Student: The target is the MazG nucleotide pyrophosphohydrolase domain-containing protein from Erysipelothrix urinaevulpis: MMNNTIEIIQSMREKFGWDQTDSIPFLIDALHEEVLELKESLNEFDQAFQDELADVLMYAISIAIDKGYDIEKIIYEKAKKVEKREY

The starting antibody Fv, with each chain numbered sequentially, is: VH: EVQLQQSGPELVQPGASVKISCKTSGYDFTELIMHWVKQSHGKSLEWIGGIANSNGGTSYKQSFKDKATLTVDKSSSTAYMELNSLTSEDSAVYYCATRRRGYWGQGTLVTVSA VL: DILLTQSPAILSVSPGERVSFSCRASQSVGHKLHWFQQRINGSPRLLIEYATRLASGIPSRFSGSGSGTDFTLTINSVESEDIADYYCQQTEFYPLTFGSGTKLEIK

The two are predicted to dock like this:
């Protein structure tokens, strides 16, 4: 359930004070760096790839949390738009 | 070759401010997050904060939030850190560095005279 | 903040010896633990990134191992140019943190 994942991420951010230090513009560039790390981890063992993928998701979700977005809703609405495209 | 070239050493009086520069060459400045690190004599390295060179977004260690201000000038590929209200506790070598690929400037010595 | 504890504070070895540096994290940092060398009057130089990945231009006598909370930097056969302070750094959690360092001396 996405709500449990959001709670895990936000609880971790509050424990370490991250929710007080990060700005959204900074988080966007940090996410970009993690995507580069994920790409590079393809050449490493599978646990490294999993860790980088989790980091990518955590940054993206953190941006949505800080914007006040309902993550499931924004994904659902976008998926509906994609399904309506004519091919 | 990638270089992070910092401004020269500063000798200042208590209560003053200094602004340290860090110019990037040999790499796309806007692809970097620039981090700043303090190294006091006989002490370990301490992260101050970071700035996304592409957009100016910042993140600060809480203890430096009122001490340091990070800015960038994209047109000159230069990042800046301003330290205000200097005391003897601020005397240190300050580095700019990147998290990815581990580029470091040569360091800037700041000495705050009593 | 994640505390990185480096031990010992000073290592004193002869040229050609194998030496290992320890870094322990107060909480798991996964694989995001990096090793730096700092020679006297120099700036930090990346040796090992992501616990085990040798940085570009670094001699193969350097290697890294570990994950989670326990990490080791190893120099297989120490050379005189290796006289320096060695630091670990974690980048999993902000604020980024460094160990207190281990000084390598050559007898």
């Amino acid at each position: 359930m996405m709500n449990n994942t959001i709670e895990i991420i936000q609880s971790m951010r509050e424990k370490f004070g991250w929710d007080q230090t990060d700005s959204i513009p900074f988080l966007i560039d940090a996410l970009h760096e993690e995507v580069l790390e994920l790409k590079e981890s393809l050449n490493e063992f599978d646990q490294a790839f999993q860790d980088e993928l989790a980091d990518v998701l955590m940054y993206a979700i953190s941006i949505a949390i800080d914007k006040g977005y309902d993550i499931e809703k924004i994904i659902y609405e976008k998926a509906k738009k994609v399904e309506k495209r004519e091919y | 070759e990638v270089q992070l070239q910092q401004s020269g050493p500063e000798l200042v009086q208590p209560g003053a401010s200094v602004k340290i520069s860090c110019k990037t060459s040999g790499y796309d400045f806007t692809e970097l997050i620039m981090h700043w690190v303090k190294q006091s004599h006989g002490k370990s390295l301490e992260w101050i904060g970071g700035i996304a060179n592409s957009n100016g977004g910042t993140s600060y260690k809480q203890s430096f939030k009122d001490k340091a201000t990070l800015t960038v000038d994209k047109s000159s590929s230069t990042a800046y850190m301003e330290l205000n209200s200097l005391t003897s506790e601020d005397s240190a070598v300050y580095y700019c560095a990147t998290r990815r690929r581990g580029y470091w400037g040569q360091g800037t010595l700041v000495t705050v005279s009593a | 903040d994640i505390l990185l504890t480096q031990s010992p504070a000073i290592l004193s070895v002869s040229p050609g010896e194998r030496v290992s540096f320890s870094c322990r994290a107060s909480q798991s940092v996964g694989h995001k633990l990096h090793w730096f060398q700092q020679r006297i009057n120099g700036s930090p130089r990346l040796l090992i990134e992501y616990a085990t990945r040798l940085a570009s231009g670094i001699p193969s006598r350097f290697s890294g191992s570990g994950s989670g909370t326990d990490f080791t930097l190893t120099i297989n056969s120490v050379e005189s140019e290796d006289i320096a302070d060695y630091y670990c750094q974690q980048t999993e959690f902000y604020p980024l943190t460094f160990g207190s360092g281990t000084k390598l001396e050559i007898k």

Tutor: Every structure and binding change here comes from computer prediction, not laboratory measurement.

Student: The first mutant combines heavy-chain H35L and S54Y with light-chain Y94F. His35 grazes target Phe26, Ser54 hydrogen-bonds to target Asp29, and Tyr94 rests on target Phe26 with a backbone hydrogen bond to Trp18. What happens?

Tutor: Computed binding goes down sharply, and no reliable bound structure emerges. Tyrosine may be too long to keep serine's bond, but any of the mutations could be responsible.

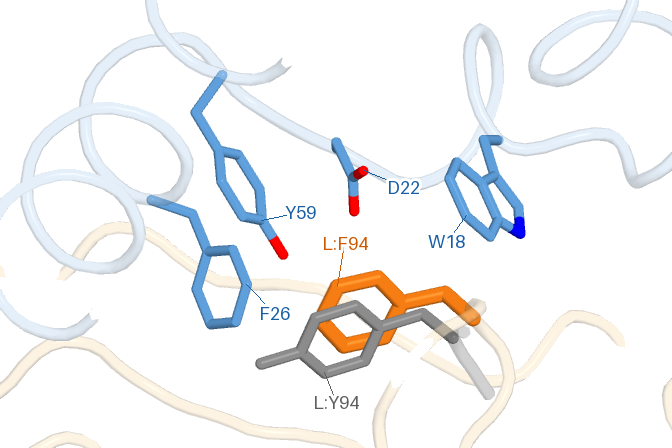
Light-chain Y94F is shown near target Trp18, Asp22, Phe26 and Tyr59, with the old side chain gray, the new one orange and the target's residues blue. Dashes in these pictures mark polar contacts in a single prediction; the text goes by what most predictions agree on, which may be fewer bonds.

Student: What about heavy-chain R101Y with light-chain K32F and Y50F? Arg101 forms a salt bridge with target Glu40, Lys32 pairs with target Glu34, Glu52 and Asp55, and Tyr50 hydrogen-bonds to target Glu37.

Tutor: That is a large predicted loss, with the placement left uncertain. The mutant removes positive charges and a hydroxyl from an acidic surface, which neutral rings probably complement poorly.

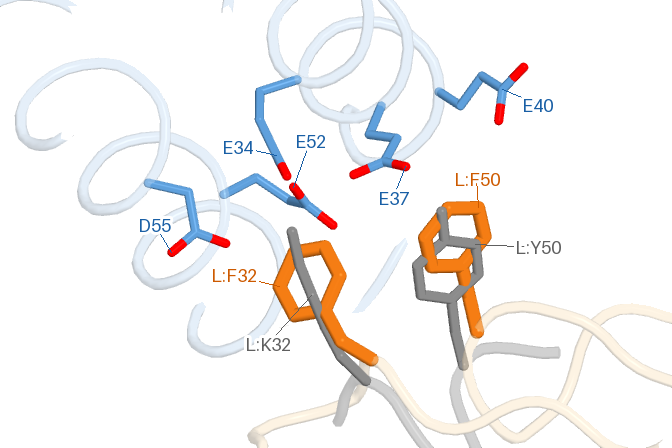
Light-chain K32F and Y50F appear with target Glu34, Glu37, Glu40, Glu52 and Asp55.

Student: Next are heavy-chain S54A and R99Y with light-chain Y50W. Ser54 bonds to target Asp29 and Tyr50 to target Glu37, while Arg99, in CDR-H3, pairs with target Glu33, Glu34 and Glu37.

Tutor: The combination is predicted to be very harmful and yields no dependable complex. Each mutation alters a partner of a target carboxylate, so the blame cannot be divided.

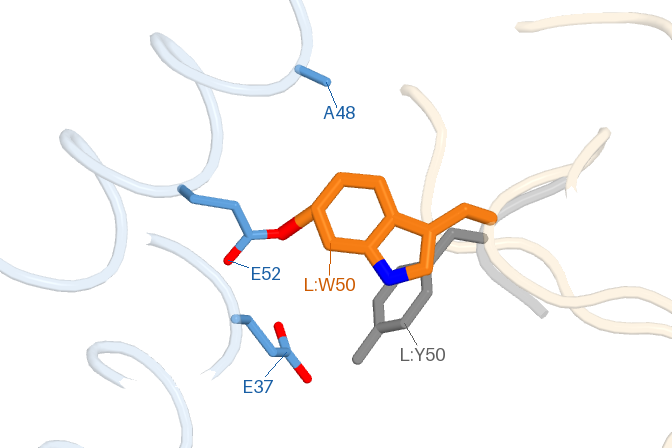
Light-chain Y50W is drawn with target Glu37, Ala48 and Glu52.

Student: How does heavy-chain A52L fare? This CDR-H2 alanine sits against target Asp29.

Tutor: Computed binding falls steeply, and the antibody has no clear position. A methyl group already reaches the target helix here, so leucine probably crowds it.

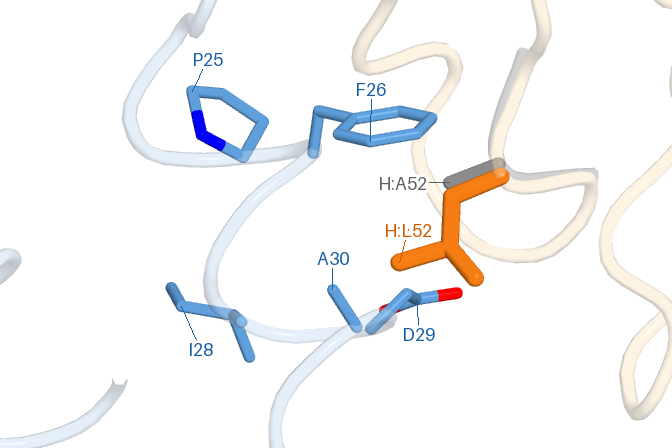
Heavy-chain A52L, overlaid on the parent's pose, is shown with target Pro25, Phe26, Ile28, Asp29 and Ala30.

Student: And heavy-chain R99Y alone, replacing the arginine amid target Glu33, Glu34 and Glu37?

Tutor: It gives a large predicted loss, without a trustworthy structure. Arginine's broad, positive tip can serve several carboxylates at once, which tyrosine is unlikely to match. This mutation could account for the earlier triple mutant's result by itself.

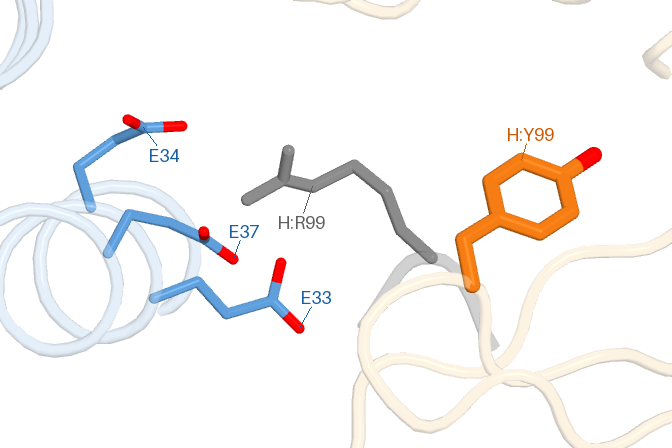
Heavy-chain R99Y, overlaid on the parent's pose, is shown with target Glu33, Glu34 and Glu37.

Student: Heavy-chain T58H changes a residue with a backbone hydrogen bond to target Ser23. Does that matter?

Tutor: It is predicted to be harmless, though no improvement, so the parent sequence stays. Histidine keeps the bond, and light-chain Tyr94 adds packing on target Trp18. A backbone contact plausibly depends little on the side chain.

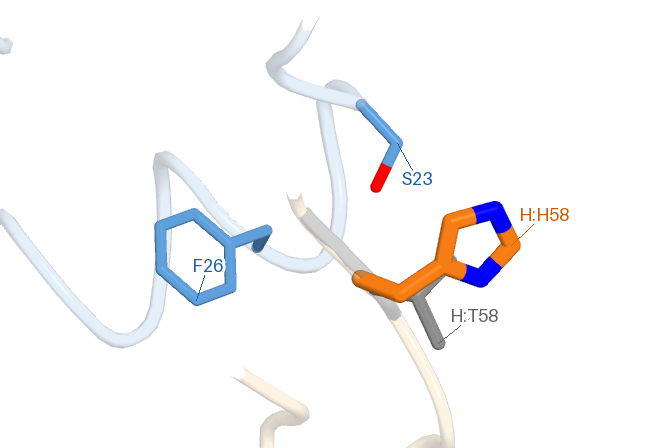
Heavy-chain T58H appears beside target Ser23 and Phe26.

Student: Now take heavy-chain G57P with light-chain H31N and F93L. Gly57 skims target Ser23, Pro25 and Phe26; His31 lies on target Asp51 and bonds to Glu52; Phe93 nestles against target Met12, Phe16 and Trp18.

Tutor: Computed binding goes down a long way, with no convincing arrangement. Proline may distort CDR-H2, and leucine may cover the hydrophobic patch less well, but neither effect is isolated.

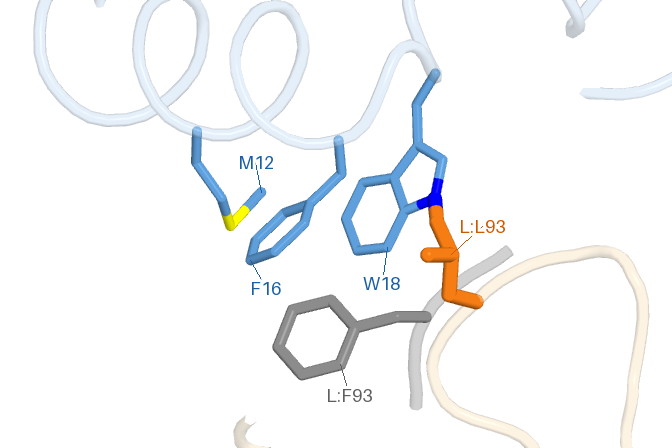
Light-chain F93L is drawn with target Met12, Phe16 and Trp18.

Student: What if heavy-chain I33S, N55S and G57S come together? Ile33 covers target Phe26, Asp29, Ala30 and Glu33; Asn55 bonds to target Asp29 and the Pro25 backbone; Gly57 only brushes the target.

Tutor: The predicted loss is large, and the binding mode is unresolved. Serine probably supplies neither isoleucine's nonpolar surface nor asparagine's reach.

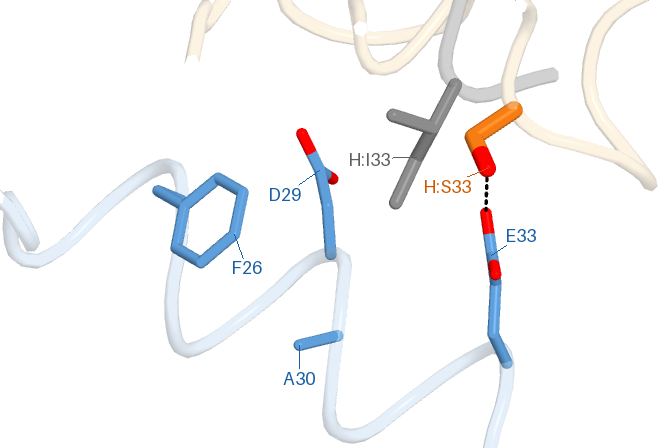
Heavy-chain I33S is shown with target Phe26, Asp29, Ala30 and Glu33.

Student: And just heavy-chain N55S, at that link between target Pro25 and Asp29?

Tutor: It is predicted to be harmful, though less so than the triple mutant, and its placement is also doubtful. A short hydroxyl probably cannot span both partners as the amide does. The other mutations seem to have added damage.

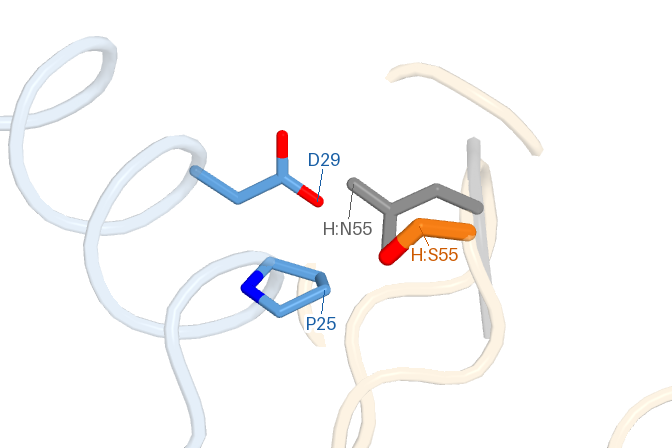
Heavy-chain N55S appears with target Pro25 and Asp29.

Student: Heavy-chain S54H replaces the serine bonded to target Asp29. What follows?

Tutor: Computed binding drops heavily, leaving no reliable complex. Histidine can donate a hydrogen bond, but its ring may not fit. The tyrosine and alanine mutants are consistent with a need for a small donor, although both carried other mutations.

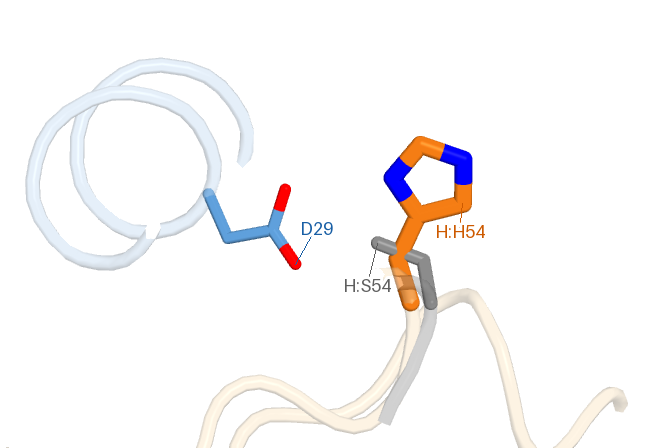
Heavy-chain S54H is drawn beside target Asp29.

Student: What about heavy-chain S59G? The serine hydrogen-bonds to target Asp22 and leans on Phe26.

Tutor: This is predicted to be very harmful, and no well-defined pose remains. Glycine has no side chain for either contact and may also loosen the backbone.

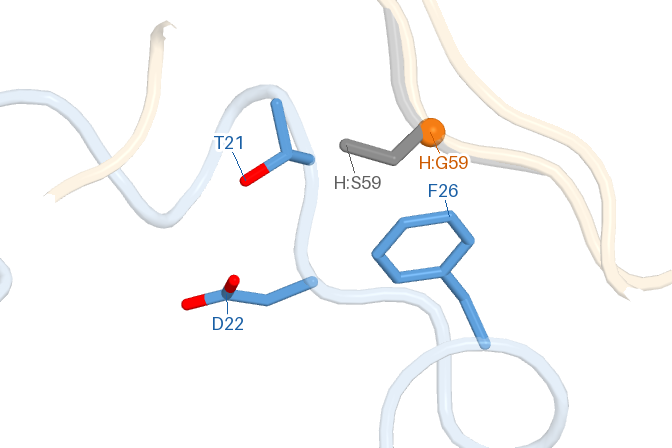
Heavy-chain S59G is shown with target Thr21, Asp22 and Phe26.

Student: Light-chain P95V changes a CDR-L3 proline that hardly reaches target Trp18. How does it do?

Tutor: Computed binding goes up, and this mutant becomes the parent sequence. Valine packs against target Trp18, while heavy-chain Tyr60 and Lys65 gain contact with target Thr21. Light-chain Gln27 and Tyr50 lose some packing, and Tyr94 loses its backbone bond. The branched side chain, perhaps with a freer loop, seems to seat the antibody better.

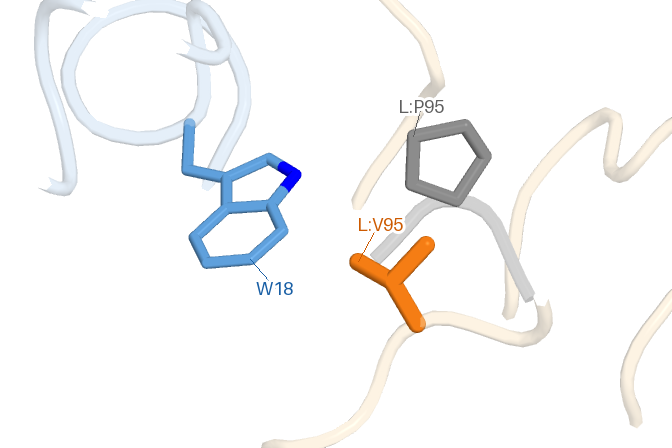
Light-chain P95V appears next to target Trp18.

Student: On that parent, consider heavy-chain S59N with light-chain Y50R and R53N. Ser59 contacts target Asp22 and Phe26, Tyr50 bonds to target Glu37, and Arg53 pairs with target Glu44.

Tutor: Computed binding is about level, so these are not kept. Arg50 takes over the salt bridge to target Glu44, which Asn53 scarcely contacts, so the charge seems simply to move. Asn59 loses the bond to target Asp22 but still packs on Phe26. That suggests glycine's problem went beyond a missing hydrogen bond.

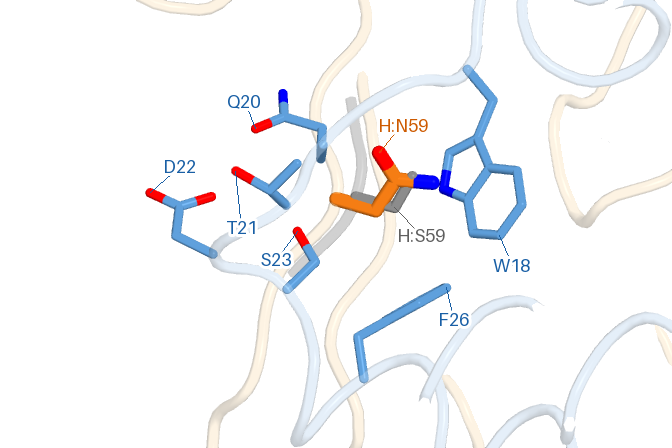
Heavy-chain S59N is drawn with target Trp18, Gln20, Thr21, Asp22, Ser23 and Phe26.

Student: Light-chain G30V adds a side chain where CDR-L1 just grazes target Asp51. What is the effect?

Tutor: It is predicted to be harmless, with no real gain, and the parent sequence stands. Valine rests on target Asp51, and light-chain His31 bonds to target Glu52. There seems to be room, but a nonpolar group offers a carboxylate little.

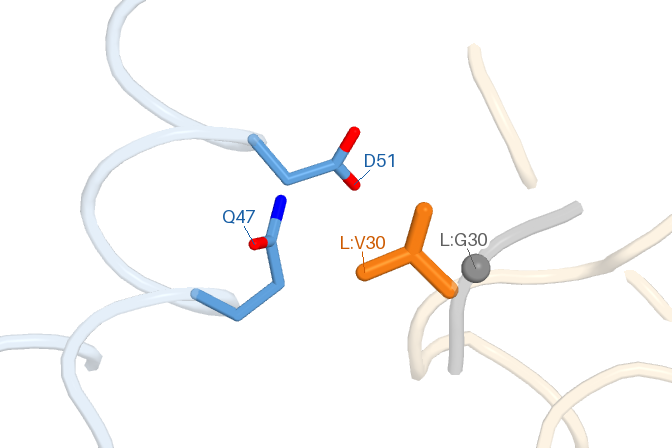
Light-chain G30V is shown with target Gln47 and Asp51.

Student: Next come heavy-chain I51V and light-chain G30H and E92Q. Ile51 is marginally in contact with target Phe26, as Gly30 is with target Asp51, and Glu92 lies close to target Asp55.

Tutor: Together they give a predicted gain and form the new parent sequence. Gln92 hydrogen-bonds to target Asp55, His30 packs on target Asp51, and Val51 remains peripheral. Light-chain Ile2 and Gln27 also pick up target Phe16. Turning charge repulsion into a hydrogen bond is an appealing explanation, but no mutant tests it alone.

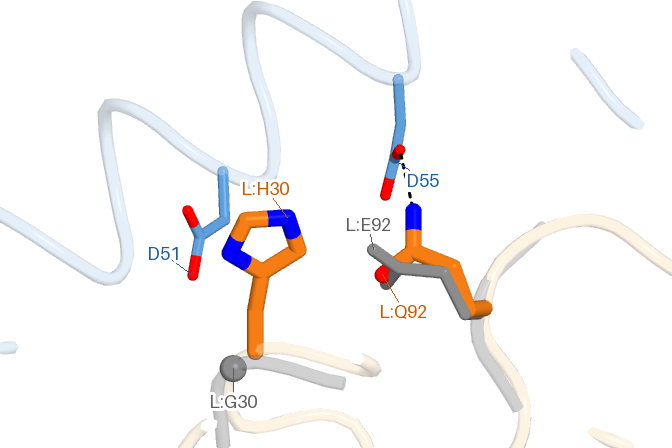
Light-chain E92Q and G30H appear with target Asp51 and Asp55.

Student: What about light-chain H31R, Q92I and F93I? In this parent, His31 lies on target Phe45, Gln92 bonds to target Asp55, and Phe93 meets target Trp18, Met58 and Tyr59.

Tutor: Computed binding goes down. Arg31 finds no lasting partner, Ile92 cannot make glutamine's bond, and Ile93 touches target Phe16 and Trp18 but leaves Met58 and Tyr59. Light-chain Val95 also loses its packing. Any of these could contribute, and extra positive charge is evidently no guarantee.

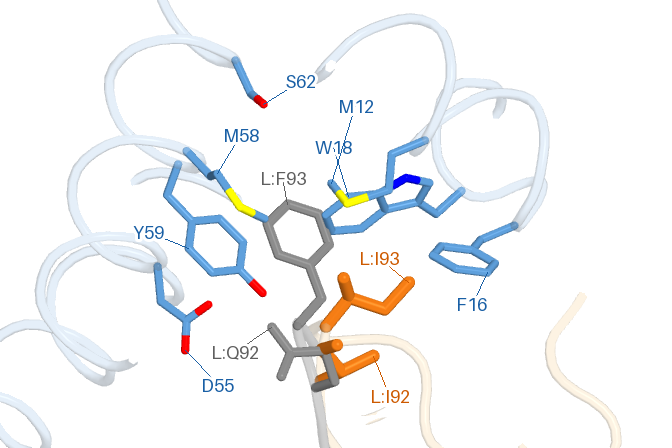
Light-chain F93I and Q92I are drawn with target Met12, Phe16, Trp18, Asp55, Met58, Tyr59 and Ser62.

Student: Now heavy-chain G57R and T58K join light-chain R53Y. Gly57 skirts target Ser23, Pro25 and Phe26, Thr58 makes backbone bonds with target Ser23, and Arg53 pairs with target Glu44.

Tutor: The result is a large predicted loss with no credible pose. Every mutant replacing Gly57 has fared badly, hinting at tight space, though always alongside other mutations. The light chain also gives up its charged partner for target Glu44, this time without a replacement.

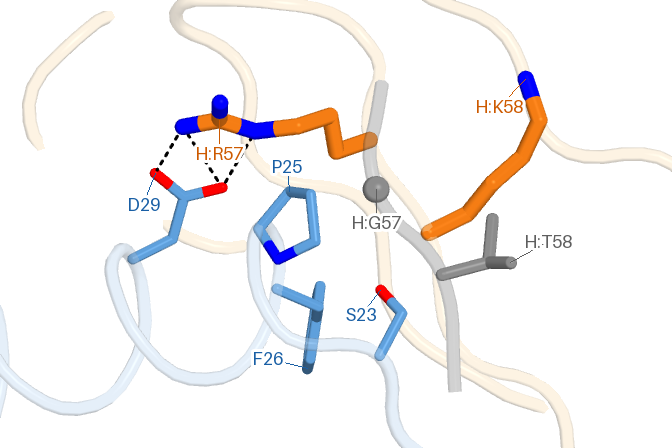
Heavy-chain G57R and T58K are shown with target Ser23, Pro25, Phe26 and Asp29.

Student: How about heavy-chain G50N, where the glycine only skims target Phe26?

Tutor: Computed binding goes down steeply. Asparagine does pack on target Phe26, and light-chain Phe93 gains target Met12, but heavy-chain Thr58, Ser59 and Tyr60 lose contacts with target Ser23, Asp22 and Thr21, respectively. The added bulk probably pries this stretch away from the target.

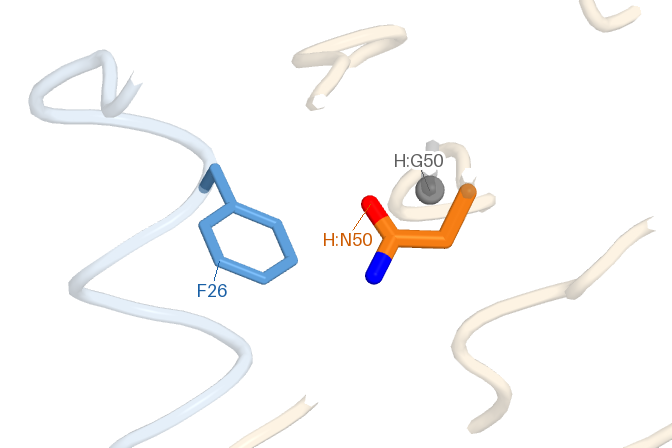
Heavy-chain G50N appears beside target Phe26.

Student: Which design comes out best?

Tutor: The one carrying heavy-chain I51V and light-chain G30H, E92Q and P95V. It shows a large predicted gain over the start, with moderate confidence in the interface: VH: EVQLQQSGPELVQPGASVKISCKTSGYDFTELIMHWVKQSHGKSLEWIGGVANSNGGTSYKQSFKDKATLTVDKSSSTAYMELNSLTSEDSAVYYCATRRRGYWGQGTLVTVSA VL: DILLTQSPAILSVSPGERVSFSCRASQSVHHKLHWFQQRINGSPRLLIEYATRLASGIPSRFSGSGSGTDFTLTINSVESEDIADYYCQQTQFYVLTFGSGTKLEIK

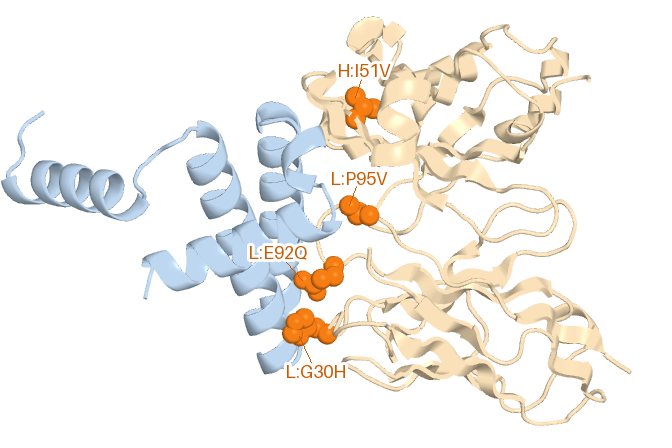
The whole final complex is shown with the target pale blue, the binder pale orange and the side chains that differ from the start as orange spheres.

Student: So what does this target want from a binder?

Tutor: The predictions favor positive side chains against its acidic helices. Heavy-chain Arg99 has the most direct support, joined by Arg100, Arg101 and light-chain Lys32 and Arg53. Near target Asp55, the preferred design has a neutral hydrogen-bond donor, light-chain Gln92.

Around target Pro25, Phe26 and Asp29, they favor a close fit from the heavy chain: nonpolar Ile33, small Gly50, Ala52 and probably Gly57, hydrogen bonds from Ser54 and Asn55, and a side chain at position 59 that reaches Phe26. The patch around target Trp18 suits light-chain aromatics Phe93 and Tyr94, together with Val95.

They argue against adding bulk at heavy-chain positions 50, 52 and 54, shortening heavy-chain Asn55 or Ser59, and removing salt bridges without replacing them.